Our target is a poly A polymerase head domain-containing protein, or possibly one domain of it: MKIDLSKLNYSFKKKPVLVGGGAMEYYGLRKSGKDIDFVAHDDDVFELIKLYPHRVKDLFGDLGVCPHIFEIWRTICYFDYSYYKENAIEKDDYYIISLEKLLVMKALAMKKAKYLKDVHLITEHILSNQGLKYEEQRRLNKRILSQIENIVYIEKTD

And here is our starting design, a minibinder of 73 residues: MRRDRIRREIMVFVLVNLSYVFGKEQLVTLIQVIFGVDDEEAAAELADAVFAYRKNPDEEYLLERFDRFVRRI

The site is built from target helices and loops. The helices offer nonpolar side chains such as L103, V104, A107, L108, M110, I126 and L127, along with polar ones such as Y83, E100 and T123. One loop supplies C77, Y78, F79 and D80, and another supplies I151, V152 and I154. Every structure and outcome you will meet comes from a computer prediction of the interface, with nothing measured. Each swap is in the binder, and each mutant is built from the best design so far and compared with it.

Let's begin with G36R, in a binder loop. We can't say what the glycine touches, because the starting design has no reliable placement on the target. The calculation favors this mutant. The binder now takes up a definite position, with R36 lying against the target's N87 and forming a salt bridge with its E100. Glycine has no side chain to offer, so a long, positively charged one reaching a carboxylate plausibly helps fix the binder in place. We carry G36R forward.

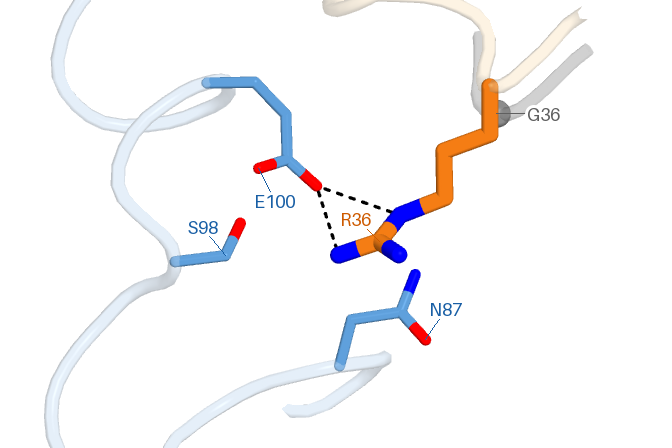
G36R beside target residues N87, S98 and E100, with the old side chain in gray, the new one in orange and the target's residues in blue. Throughout, dashed lines are the polar contacts of just the one model drawn; some don't hold up in repeat predictions, and the text doesn't count them.

Now take N17I/V33W. N17, on the binder's first helix, makes a hydrogen bond to the backbone of target A107 and touches M110, while V33, on its second helix, rests on target I126. The pair is strongly disfavored, and the binder can no longer be placed with confidence. Isoleucine cannot make that side-chain hydrogen bond, and tryptophan may be too bulky for valine's spot. Either could be responsible.

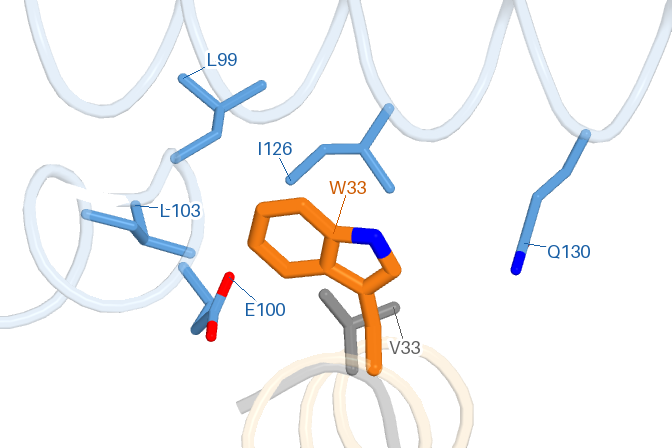
V33W with target residues L99, E100, L103, I126 and Q130.

In V14F/I34L, both positions stay hydrophobic. Binder V14 sits against the target's V104 and L108, and binder I34 against its L103 and V104. The calculation comes down heavily against this mutant and leaves no dependable contacts to inspect. Shape probably matters on this nonpolar patch: a phenyl ring may crowd position 14, or leucine's different branching may fit poorly at 34.

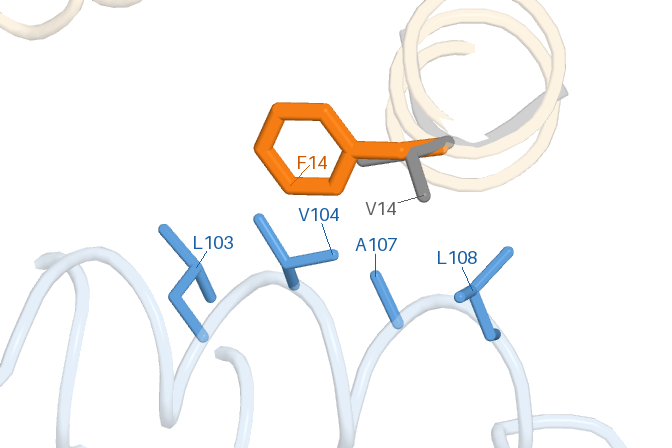
V14F with target residues L103, V104, A107 and L108.

What about F22N? The phenylalanine lies in the loop between the binder's first two helices and leans on target V119 and T123. This swap is disfavored by a wide margin, and the predicted arrangement becomes uncertain. Asparagine is smaller and polar, so the likely cost is the broad nonpolar face that the ring lays against the target helix.

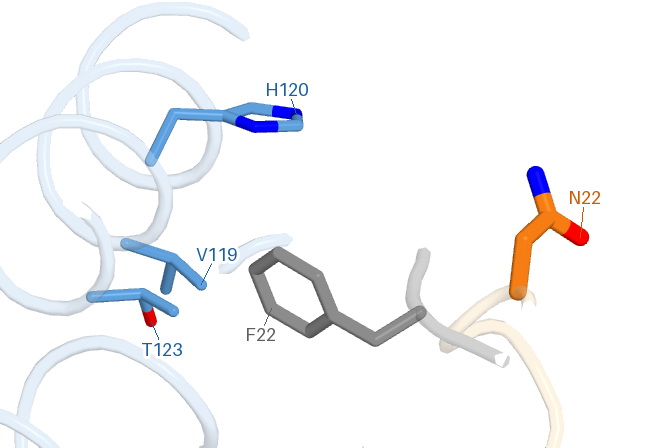
F22N, laid onto the earlier design's pose, with target residues V119, H120 and T123.

I10H/V14L changes neighboring turns of the first helix. I10 touches the target's F79 and L108, and V14 its V104 and L108. The result is strongly disfavored, with no trustworthy model of the complex. Histidine brings polar atoms into a greasy contact and leucine adds bulk at 14. Both are reasonable suspects, and this mutant cannot separate them.

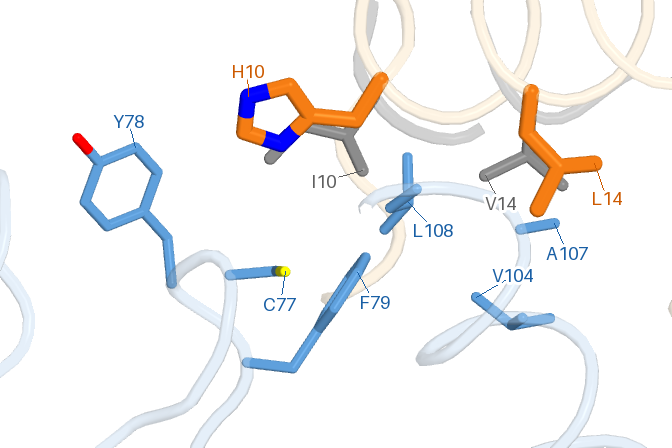
I10H/V14L with target residues C77, Y78, F79, V104, A107 and L108.

Back in the loop, F22Y adds a hydroxyl to the ring that meets target V119 and T123. The calculation is essentially indifferent. Y22 lies against target H120 and T123 and hydrogen-bonds to both, while V119 drops out of its contacts. Set beside F22N, this suggests that the large ring is what counts. New hydrogen bonds need not bring a gain, since polar groups give up water to form them. We keep F22.

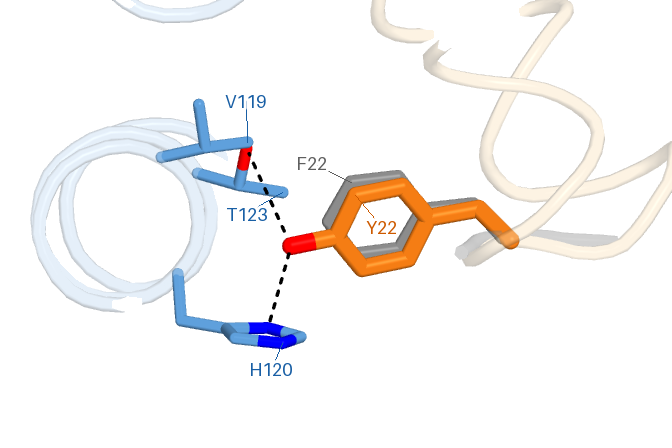
F22Y with target residues V119, H120 and T123.

Next comes I10E, at the isoleucine that contacts target F79 and L108. This mutant is disfavored, and the binder loses its well-defined position. A carboxylate is costly to bury, and neither of those target side chains can offer it a charge or a hydrogen bond in return, which probably explains the result.

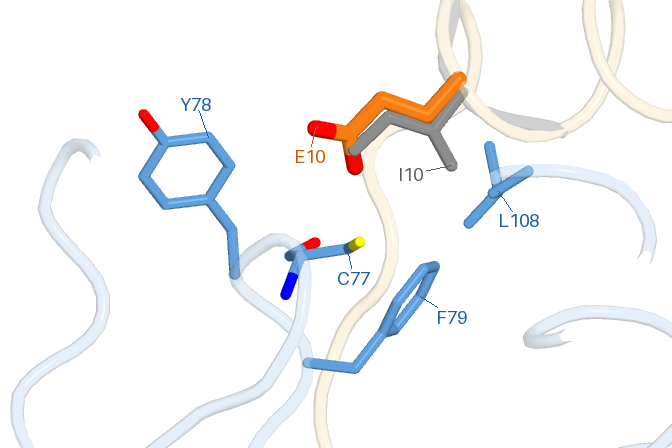
I10E, laid onto the earlier design's pose, with target residues C77, Y78, F79 and L108.

Consider R7E/V33I. Binder R7 hydrogen-bonds to the backbone of target Y78, lies along F79 and forms a salt bridge with D80. Binder V33 touches target I126. The calculation disfavors the combination and gives it no firm placement. Putting a negative charge near D80 is the more obvious explanation, although the modest enlargement at 33 could contribute too.

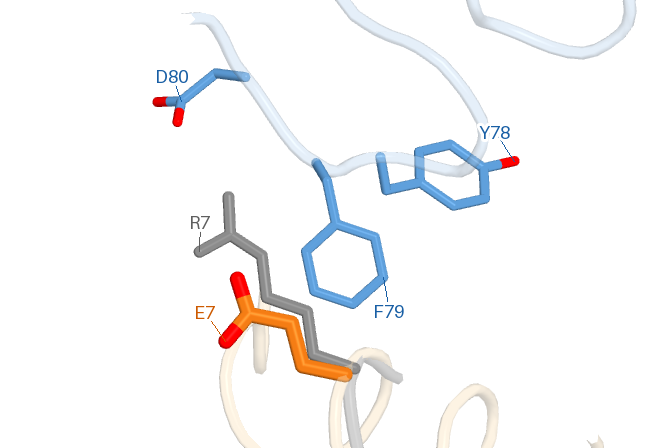
R7E, laid onto the earlier design's pose, with target residues Y78, F79 and D80.

I6V/L18K involves two residues of the first helix: I6, which rests on target Y78, and L18, which rests on target A107. This one is strongly disfavored, and its contacts cannot be read reliably. Lysine would bring a charge into largely nonpolar surroundings, and valine may shorten the reach to Y78. We don't know how the penalty divides between them.

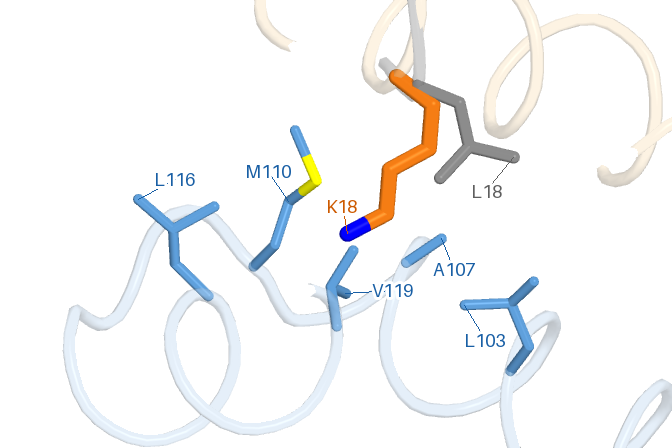
L18K, laid onto the earlier design's pose, with target residues L103, A107, M110, L116 and V119.

With I34V/R36S, we alter the isoleucine against target L103 and V104, and the arginine that meets target N87 and E100. The calculation favors the best design so far over this mutant, whose position on the target is unresolved. Serine cannot make the salt bridge, which fits what G36R shows us, but valine also removes some nonpolar surface and may share the blame.

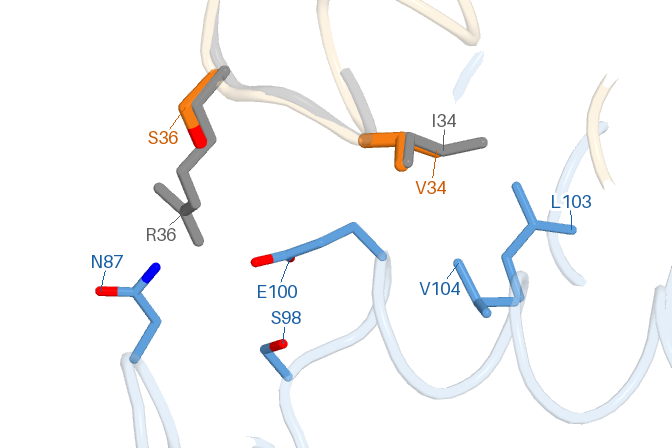
I34V/R36S with target residues N87, S98, E100, L103 and V104.

F13A replaces a ring on the first helix, one that touches target L108, with a methyl group. It comes out about even, neither favored nor disfavored. A13 makes no consistent contact with the target, so the ring seems dispensable at this stage, perhaps because binder I10 and V14 also cover L108. F13 stays.

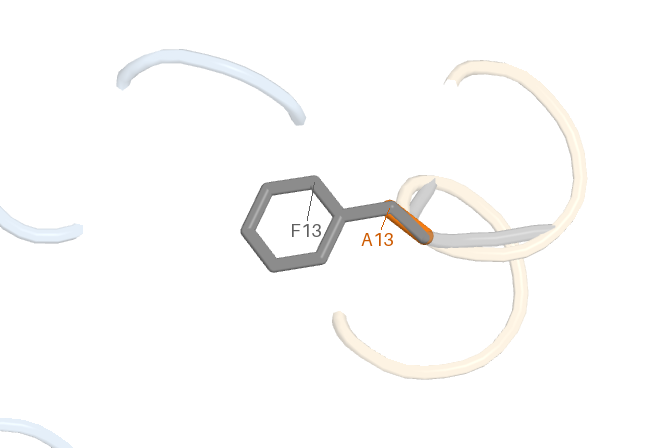
F13A, with the old binder laid onto the new pose and no target residue close enough to draw.

I10L/N17R returns to the isoleucine against target F79 and L108, and to the asparagine that bonds to the backbone of target A107 and touches M110. The calculation disfavors it and yields no settled complex. Arginine may be too long to reproduce that close hydrogen bond, or leucine may suit position 10 less well despite being just as greasy.

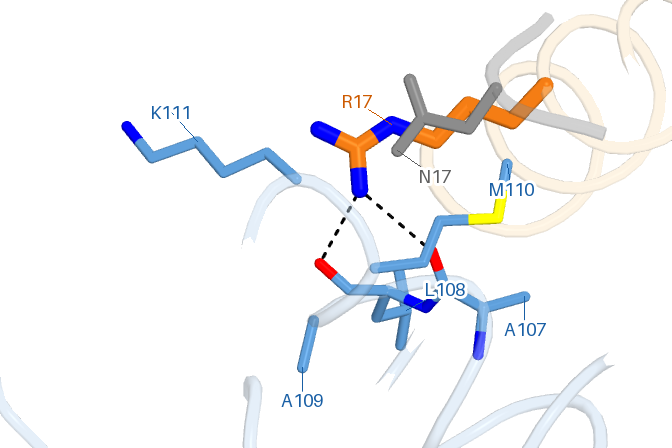
N17R with target residues A107, L108, A109, M110 and K111.

Now M11L, where the methionine reaches target F79 and V104. The calculation sees little difference. L11 keeps the contact with F79 and gives up V104, so another nonpolar side chain of similar size apparently serves about as well. The best design so far still differs from the start only by G36R.

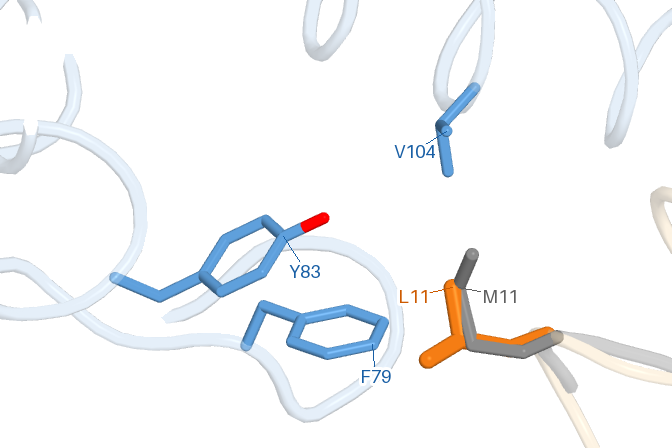
M11L with target residues F79, Y83 and V104.

I6Y/M11Y puts tyrosines at two positions we have visited, I6 against target Y78 and M11 against target F79 and V104. This mutant is favored. Y11 touches V104 and makes a hydrogen bond to target Y83. Y6 has no persistent target contact, and binder R7 loses its salt bridge with D80. The link to Y83 is an attractive explanation, since tyrosine can cover nonpolar surface while reaching a polar partner, but neither swap is tested alone here. Both go forward with G36R.

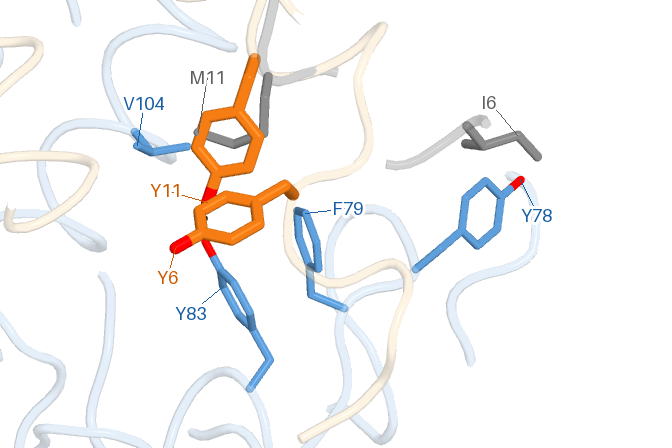
I6Y/M11Y with target residues Y78, F79, Y83 and V104.

V14A/V21L shrinks one valine of the first helix and lengthens another. At this point V14 touches target L108, and V21 touches target M110 and H120. The calculation strongly favors the pair. A14 nestles against target V104 and L108, while L21 reaches target M110, L116, N141 and L145. Elsewhere, binder Y6 and I10 pick up target C77, F13 trades target L108 for V152, and F22 lets go of target V119. Alanine may let the helix settle closer while leucine fills a roomier spot, though we can't credit either alone. We keep both.

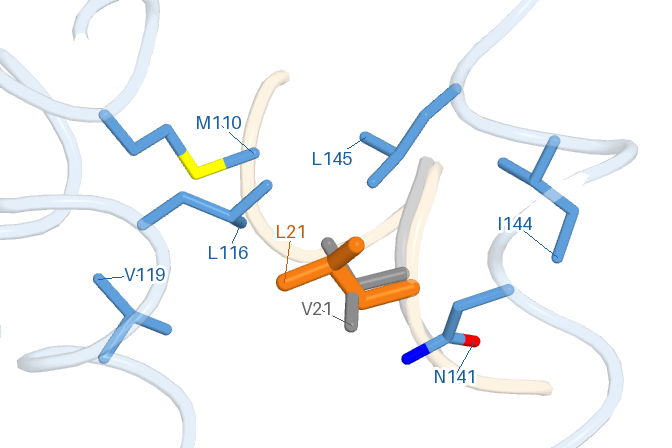
V21L, with the old binder laid onto the new pose, and target residues M110, L116, V119, N141, I144 and L145.

Y6F removes the hydroxyl from the tyrosine that now lies against target C77 and Y78. It is strongly disfavored. F6 still touches Y78, but both it and binder I10 lose C77. The hydroxyl may help seat the helix against this loop, yet Y6 shows no hydrogen bond to the target, so the contacts don't fully explain so large a penalty. Y6 stays.

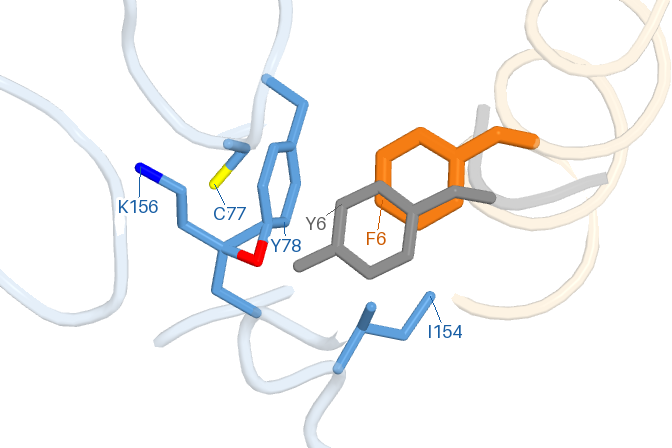
Y6F with target residues C77, Y78, I154 and K156.

Our best design overall, strongly favored over the start and with a confidently predicted interface, carries I6Y/M11Y/V14A/V21L/G36R: MRRDRYRREIYVFALVNLSYLFGKEQLVTLIQVIFRVDDEEAAAELADAVFAYRKNPDEEYLLERFDRFVRRI

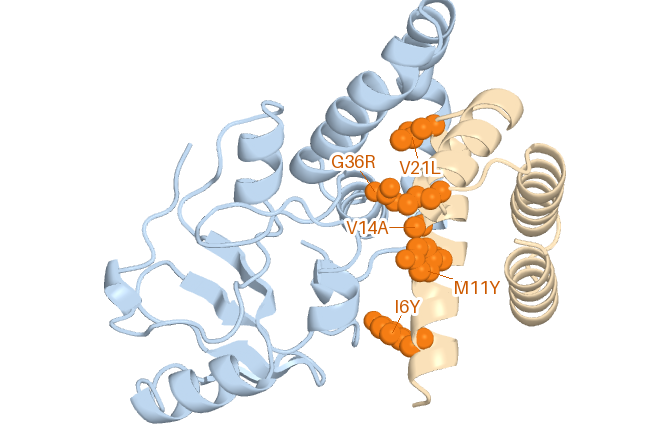
The whole final complex, with the target in pale blue, the binder in pale orange and the side chains that differ from the start as orange spheres.

So what does this target want? The predictions favor a mostly nonpolar face on the binder's first helix: isoleucine at 10 against target F79 and L108, a small residue at 14 against V104 and L108, leucine at 18 on A107, and leucine at 21 reaching toward L116 and L145. An aromatic ring at binder position 22 meets target T123, and binder V33 and I34 extend the nonpolar contact over target I126, L103 and V104.

Around that core, they favor tyrosine at 6 beside target C77 and Y78, arginine at 7 and asparagine at 17 bonding to target backbone, tyrosine at 11 reaching target Y83, and arginine at 36 paired with target E100. They argue against a negative charge at 10, a small polar residue at 22 and phenylalanine in place of tyrosine at 6. Less certainly, because those swaps come in pairs, they also argue against bulk at 14, a charge at 18, a reversed charge at 7 and replacing N17.